Client: The target is a DUF503 domain-containing protein from Phycisphaerae: MLIGILQFDIHIHDSRSLKDKRRVILALKDRLHREHQAAVAEIAHQDTLNLARLGLAIVGSDGKHVGQTLDRLVEKIRTTVAGEAELGEVTRKVAHIESMRNVSESKDDADTATLADEMAARARELLGD

The starting minibinder is: MTLMELLEEILEESPLFVIVIAKAIMRYGKGMGNDKKIVKIGKKVFQMFLEEYEKQEKEKRNN

Folding the sequences together gives this model.
Amino acid sequence: MLIGILQFDIHIHDSRSLKDKRRVILALKDRLHREHQAAVAEIAHQDTLNLARLGLAIVGSDGKHVGQTLDRLVEKIRTTVAGEAELGEVTRKVAHIESMRNVSESKDDADTATLADEMAARARELLGD
Amino acid sequence: MTLMELLEEILEESPLFVIVIAKAIMRYGKGMGNDKKIVKIGKKVFQMFLEEYEKQEKEKRNN
Repeated sequence: MLIGILQFDIHIHDSRSLKDKRRVILALKDRLHREHQAAVAEIAHQDTLNLARLGLAIVGSDGKHVGQTLDRLVEKIRTTVAGEAELGEVTRKVAHIESMRNVSESKDDADTATLADEMAARARELLGD
Repeated sequence: MTLMELLEEILEESPLFVIVIAKAIMRYGKGMGNDKKIVKIGKKVFQMFLEEYEKQEKEKRNN
């Protein structure tokens, strides 16, 4: 399994409040999540009105497909924000998951489910979702 | 490159990005292999984030 990531900046035109900025970011996140099954969140510059740095991650089984999907995502981001913002710096990387140290299988599936719920709640708090 | 190498590059500067990676693994990694192993990997990545986040918060207090 592979992870594809994008770190990208958007420069938001005429943002007068963090609420205006958040509206632009949420619309982008919802579209990318719905259309490309991408996890997306603001990762820096949370207190800056005209700049957002976002992180995006996708998973896949084929490196060529993951790379092509990331390229499509860059263009989708650019067109989606056009008129309200400009796409700035983009960093793109692909990583292999199977190269992590072997993770012993846990005997406790219930602990795994509870952790997933806790992670979702914590991520919502930290990412402002 | 490996997931560990990627995480080492971003964890200190962008710990919130590590959460985004963990979410992708757990939410979209199902059906691509051993689902239990995928969730454990996501858990490990999230624990790496928590350890770094707590370390940075402690360093801010010890400033």

Consultant: All structures and binding outcomes here are computed predictions, not measurements.

Client: Say we engineer phenylalanine 17 to tyrosine and glycine 29 to phenylalanine into the binder. Gain, loss, or no real change in binding?

Consultant: A predicted loss, so the starting design remains the parent, the one we build on. Phe17, in the binder's second helix, lies against the target's strand residues Ile5, Leu6, Gln7, Ile43 and Gly55. Tyr17 hydrogen-bonds to Gln7 but leaves target Leu6, while Phe29 presses on target Met1, which glycine only grazes. The whole binder shifts, and either edit could be responsible.

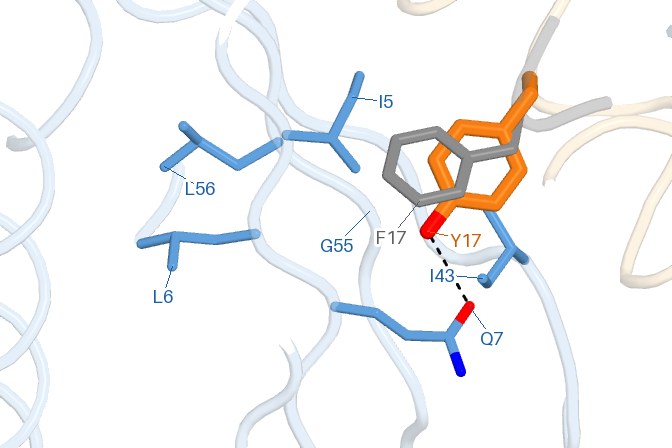
Phenylalanine 17 to tyrosine, with the old side chain gray, the new one orange, and target residues including Ile5, Gln7 and Ile43 blue. Dashes in these pictures mark polar contacts in a single prediction; the text counts only contacts that most of the models share.

Client: Is binding impaired by isoleucine 25 to tryptophan with lysine 43 to leucine?

Consultant: Yes, severely, in the prediction. In the parent, Ile25 meets target Ile3 and Ile97, and Lys43 meets target Leu115. The variant cannot be placed reliably on the target. Tryptophan may be too bulky here, but this step doesn't separate the edits.

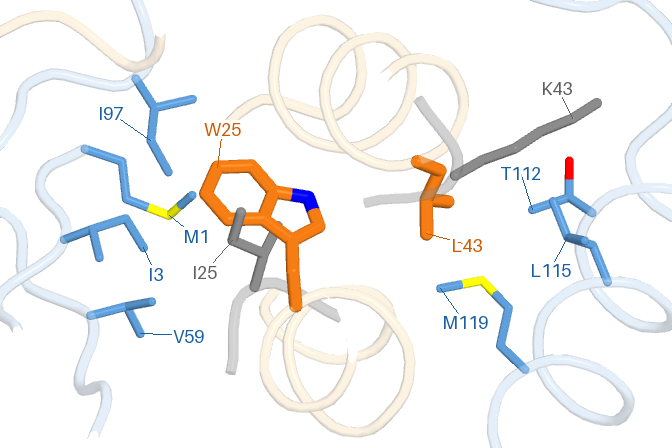
Isoleucine 25 to tryptophan and lysine 43 to leucine, overlaid on the parent's pose near target Ile3, Ile97 and Leu115.

Client: What happens to binding in the arginine 27 to glutamate variant?

Consultant: It is predicted to go up, and this becomes the parent. Arg27 hardly reaches target His33, whereas Glu27 hydrogen-bonds to it. Binder Tyr28 lets go of His33 and settles against target Met1, Val59 and Gly60. A carboxylate is a good partner for a histidine donor, and it may also free the tyrosine ring for better packing.

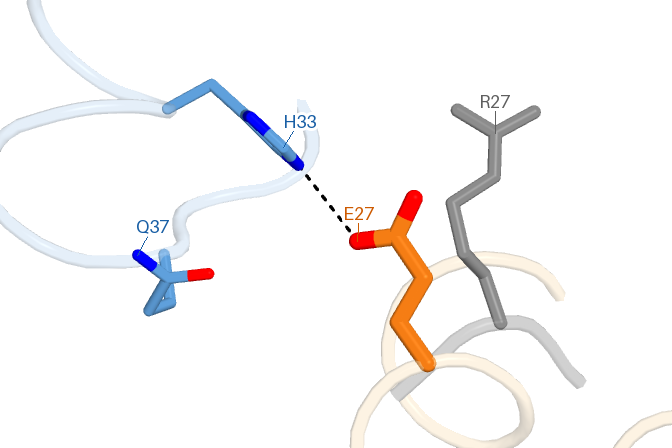
Arginine 27 to glutamate beside target His33 and Gln37.

Client: Does isoleucine 25 to leucine make the binder stick better?

Consultant: No, predicted binding stays roughly where it is, and the parent keeps Ile25. Leucine touches the same target residues, Ile3 and Ile97, although binder Tyr28 slips off target Gly60. This nonpolar patch seems to accept either isomer.

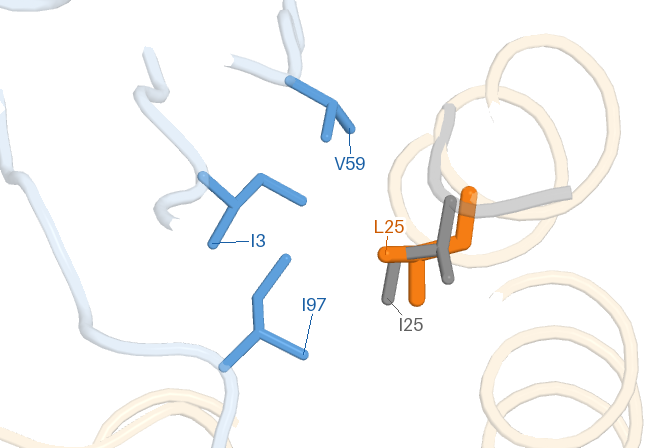
Isoleucine 25 to leucine among target Ile3, Val59 and Ile97.

Client: Say we change glutamate 27 to histidine. Gain, loss, or no real change?

Consultant: A computed loss, so Glu27 stays. His27 makes no lasting target contact, and binder Tyr28 returns to target His33, leaving target Met1, Val59 and Gly60. That reversal supports the idea that glutamate helps both through its own hydrogen bond and by repositioning its neighbor.

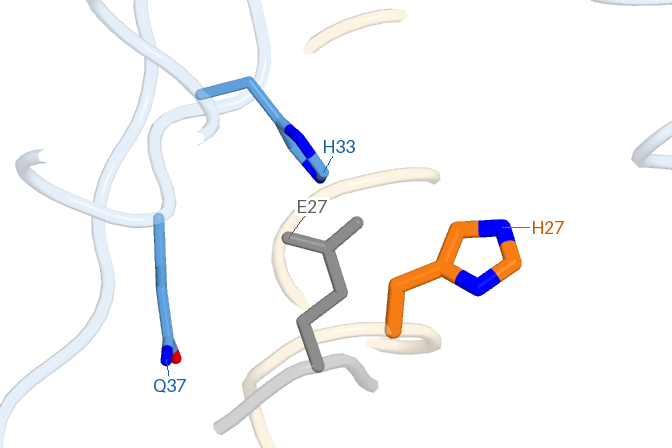
Glutamate 27 to histidine near target His33 and Gln37.

Client: Is binding impaired by phenylalanine 17 to tyrosine with tyrosine 28 to isoleucine?

Consultant: Yes, modelled binding is greatly impaired. The edits alter both the ring lying on target Ile5 and Ile43 and the ring covering target Met1, Val59 and Gly60. No dependable bound arrangement emerges, so there are no new contacts to apportion the blame.

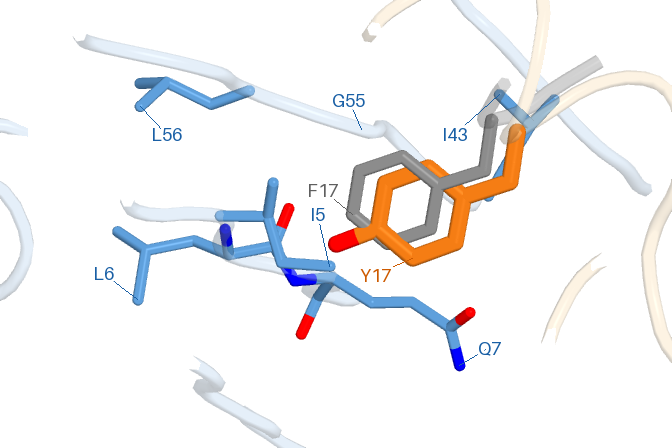
Phenylalanine 17 to tyrosine with target Ile5, Gln7, Ile43 and Gly55.

Client: What happens to binding with phenylalanine 17 to valine?

Consultant: It is expected to go down. Valine keeps target Gln7 and Ile43 but loses target Ile5, Leu6 and Gly55. Binder Val20 picks up target Gly55 and Ala57, apparently without making up the difference. A small branched side chain probably cannot cover these strands as a flat ring does.

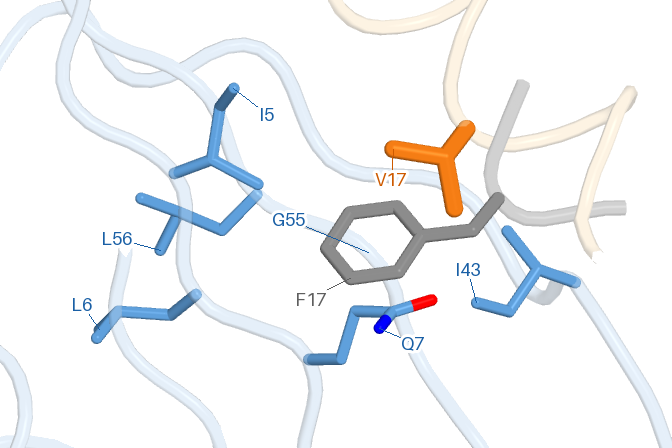
Phenylalanine 17 to valine facing target Ile5, Gln7, Ile43 and Gly55.

Client: Does leucine 6 to isoleucine give the binder a better hold?

Consultant: No, computed binding is about the same, and the parent stands. From the first helix, either side chain rests on target Ile5, Lys93 and Ala95, as suits a swap that preserves size and greasiness. Added contacts from binder Met1 to target Lys93 and binder Leu3 to target Ile3 bring no clear benefit.

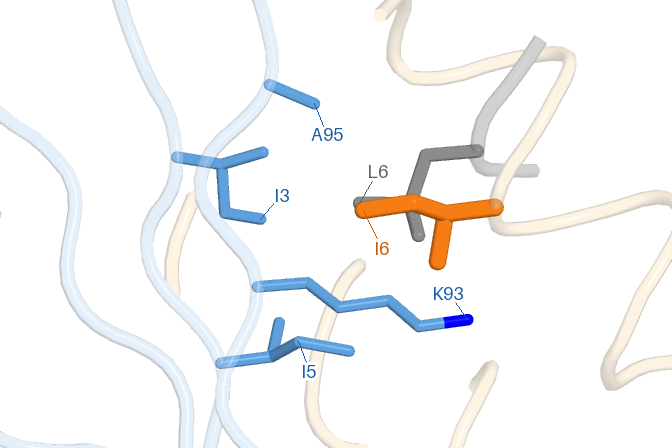
Leucine 6 to isoleucine against target Ile3, Ile5, Lys93 and Ala95.

Client: Say we combine isoleucine 21 to valine and isoleucine 25 to tryptophan. Gain, loss, or no real change?

Consultant: A large predicted loss. Val21 retains target Ile3 but loses Ile5. Trp25 gives up target Ile3, keeps Ile97 and spreads onto target Met1 and Val59, while binder Ile41 loses its own contact with Ile97. Both variants carrying Trp25 fare very badly, which suggests crowding, though neither tests it alone.

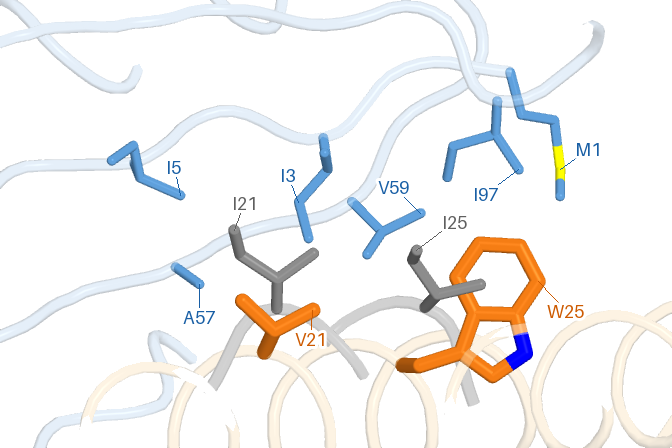
Isoleucine 21 to valine and isoleucine 25 to tryptophan amid target Met1, Ile3, Ile5, Val59 and Ile97.

Client: Is binding impaired by lysine 23 to phenylalanine?

Consultant: Yes, it is predicted to suffer. Lys23 only brushes target Ala39, whereas Phe23 sits on Ala120 and Ala123 of a target helix, and binder Phe17 adds target Leu56. These extra contacts don't explain the loss; removing the charge may matter.

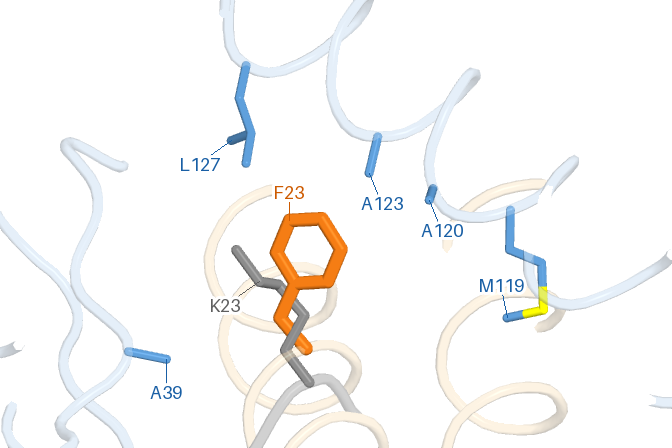
Lysine 23 to phenylalanine near target Ala39, Ala120 and Ala123.

Client: What happens to binding in the valine 39 to leucine variant?

Consultant: It goes up in the prediction, and Leu39 is carried forward. In the parent, Val39 on the third helix has no consistent target contact. The longer leucine reaches target Thr112, and a salt bridge appears between binder Lys30 and target Asp117. The added reach plausibly steadies the binder against this target helix.

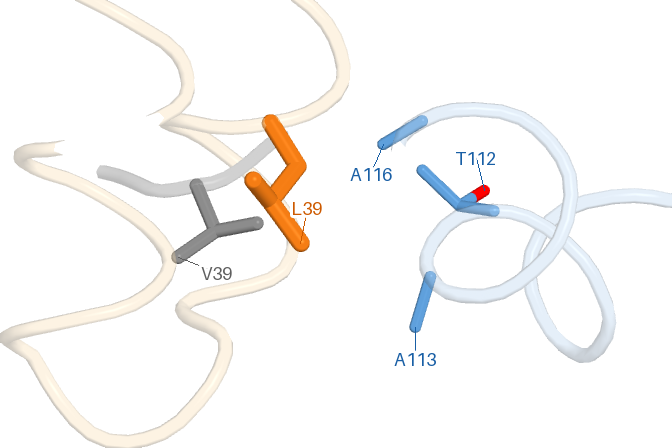
Valine 39 to leucine beside target Thr112, Ala113 and Ala116.

Client: Does leucine 16 to alanine with phenylalanine 17 to leucine make the binder stick better?

Consultant: No, it makes predicted binding worse. Ala16 holds target Ile43 but loses Leu127, and Leu17 keeps only target Gly55 from the ring's footprint. Binder Lys43 also loses target Met119. Shrinking adjacent nonpolar side chains probably leaves the interface underfilled, though their separate costs are unknown.

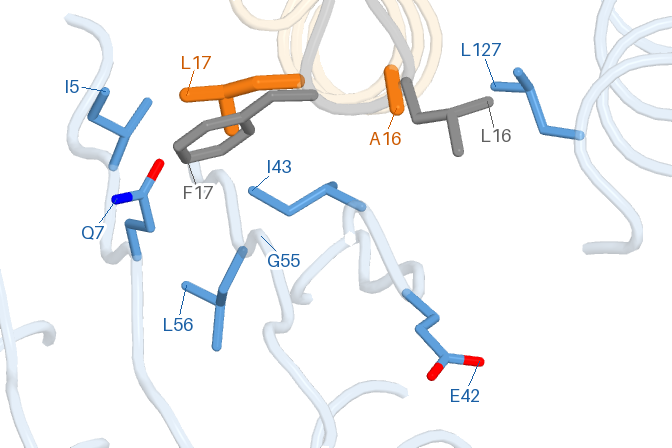
Leucine 16 to alanine and phenylalanine 17 to leucine with target Ile5, Ile43, Gly55 and Leu127.

Client: Say we introduce lysine 43 to methionine. Gain, loss, or no real change?

Consultant: No real change is predicted, so Lys43 stays. Methionine keeps target Leu115 and Met119 and adds Ala116, while binder Val20 gains target Leu127 and binder Lys40 gains target Thr112. Lysine's long hydrocarbon stem may already supply the packing that matters.

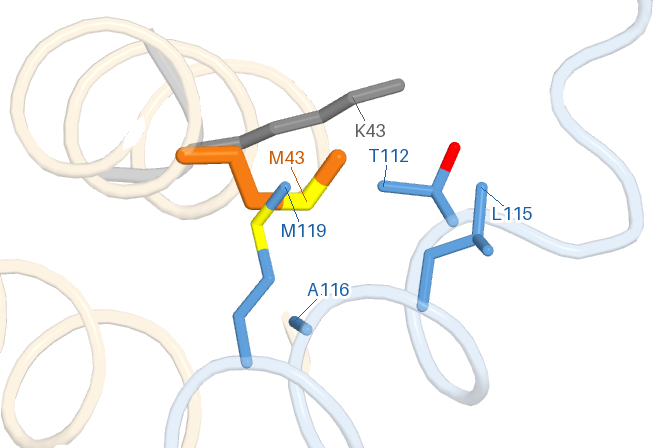
Lysine 43 to methionine along target Leu115, Ala116 and Met119.

Client: Is binding impaired by isoleucine 19 to alanine with glycine 31 to arginine?

Consultant: Not at all; predicted binding is enhanced, and both edits enter the parent. Ile19 touches target Ala123, Leu126 and Leu127; Ala19 keeps just Leu127, which binder Val20 now reaches too. Arg31 lies against target Gln37, where glycine has no stable contact. Alanine may let the target helix settle, and replacing glycine may stiffen the binder's helix, but neither edit can be credited alone.

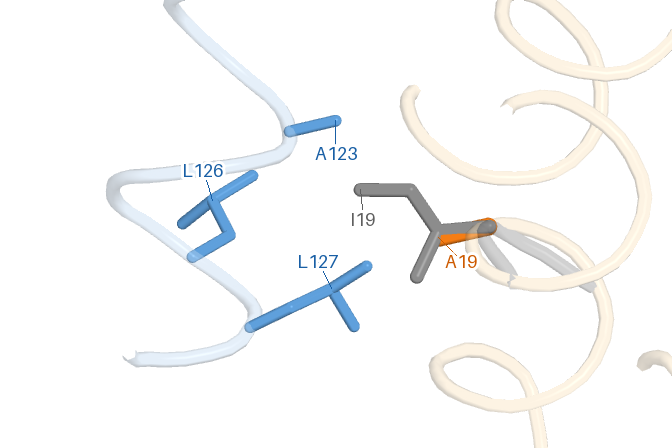
Isoleucine 19 to alanine next to target Ala123, Leu126 and Leu127.

Client: What happens to binding with tyrosine 53 to leucine?

Consultant: It is expected to stay put, and the parent is unchanged. Tyr53 leans on target Leu126, while leucine finds no regular partner. That contact, far along the binder's third helix, appears dispensable.

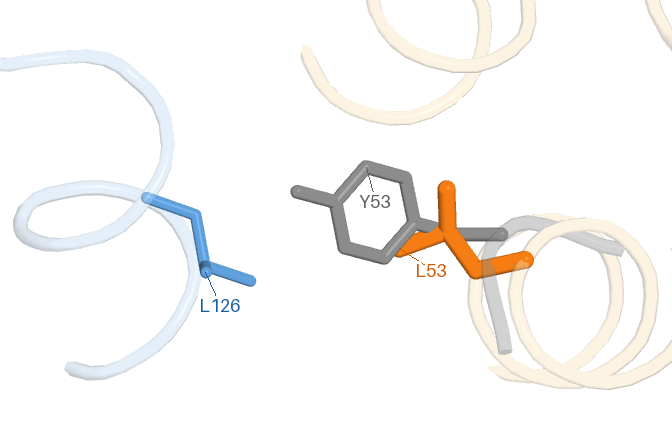
Tyrosine 53 to leucine near target Leu126.

Client: Does lysine 40 to glutamate with glutamate 54 to phenylalanine improve the binder's grip?

Consultant: No, modelled binding holds roughly level, and neither is kept. Lys40 skims target Asp108 and Thr112, and Glu40 merely skims target Glu105. Phe54 trades a salt bridge with target Arg122 for packing on target Met119, which binder Met26 then loses. The gains and losses may cancel.

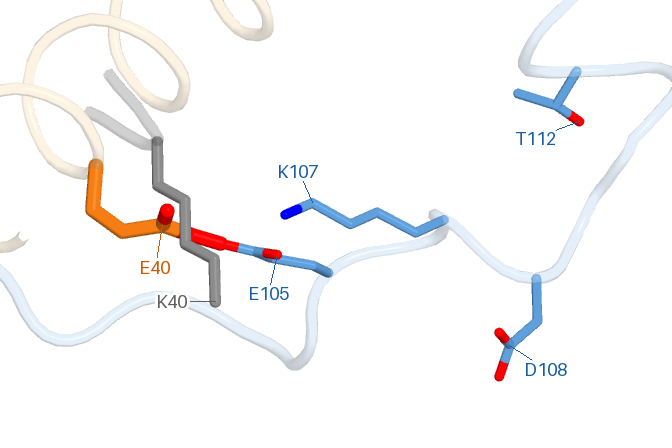
Lysine 40 to glutamate near target Glu105, Asp108 and Thr112.

Client: Say we switch arginine 31 to glutamate. Gain, loss, or no real change?

Consultant: No real change in computed binding, so Arg31 remains. Glutamate reverses the charge and nearly loses touch with target Gln37. This suggests that the earlier paired gain doesn't depend on arginine itself, leaving Ala19, the removal of glycine, or both as explanations.

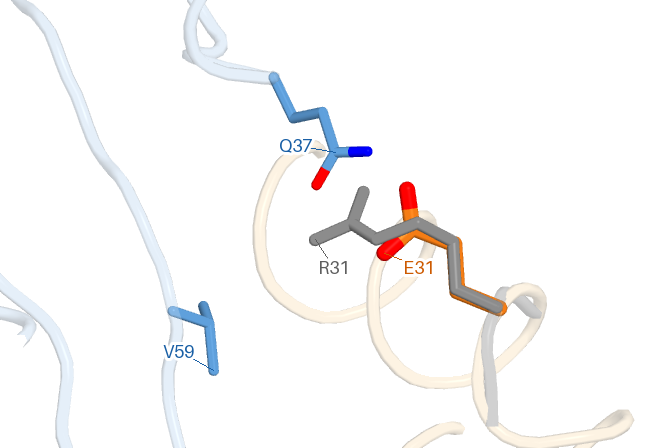
Arginine 31 to glutamate beside target Gln37 and Val59.

Client: Is binding impaired by alanine 24 to lysine?

Consultant: Yes, according to the prediction. Ala24 rests on target Ala57. Lysine stretches across target Ala39, Ala57, Ile58 and Val59 and hydrogen-bonds to the backbone of Gln37. However, binder Glu27 loses its bond to target His33, binder Tyr28 leaves target Gly60, and binder Lys23 leaves target Ala39. A long, charged side chain in this snug, nonpolar spot seems to displace useful neighbors.

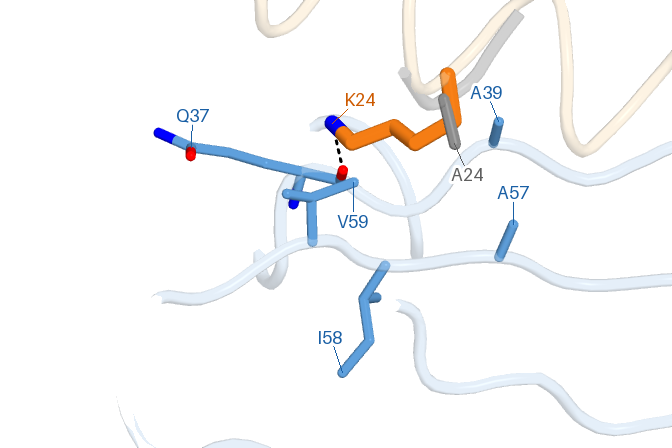
Alanine 24 to lysine among target Gln37, Ala39, Ala57 and Val59.

Client: Which design comes out best overall?

Consultant: The one combining arginine 27 to glutamate, valine 39 to leucine, isoleucine 19 to alanine and glycine 31 to arginine. It is predicted to bind far better than the start, with a confidently modelled interface.

Its sequence is: MTLMELLEEILEESPLFVAVIAKAIMEYGKRMGNDKKILKIGKKVFQMFLEEYEKQEKEKRNN

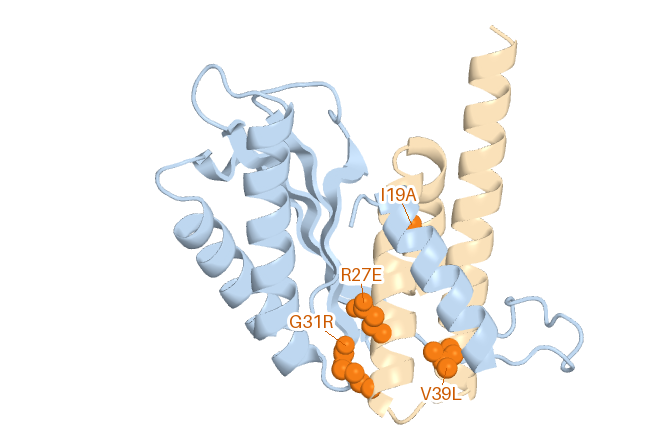
The whole final complex, with the target pale blue, the binder pale orange, and side chains that differ from the start as orange spheres.

Client: So what does this target want from a binder?

Consultant: The predictions favor a closely fitted nonpolar face on the second helix, laid across the target's strands. That means phenylalanine at binder position 17, a small residue at 24, and isoleucine or leucine at 25, supported by Leu16, Val20 and Ile21. Beside them, they favor glutamate at 27 for target His33, with binder Tyr28 on target Met1, Val59 and Gly60.

Against the target's C-terminal helix, leucine is preferred to valine at binder position 39, and alanine at 19 does well when Gly31 is also replaced. The first helix adds backbone hydrogen bonds to target His96 and accepts leucine or isoleucine at 6. Binder positions 31, 43 and 53 tolerate the single edits tried, as do 40 and 54 edited together.

The predictions argue against shrinking Phe17, lysine at 24, phenylalanine at 23, and probably tryptophan at 25 or tyrosine at 17, though those last two appear only alongside other edits. Extra contacts alone promise little, especially when they unsettle neighbors that already fit.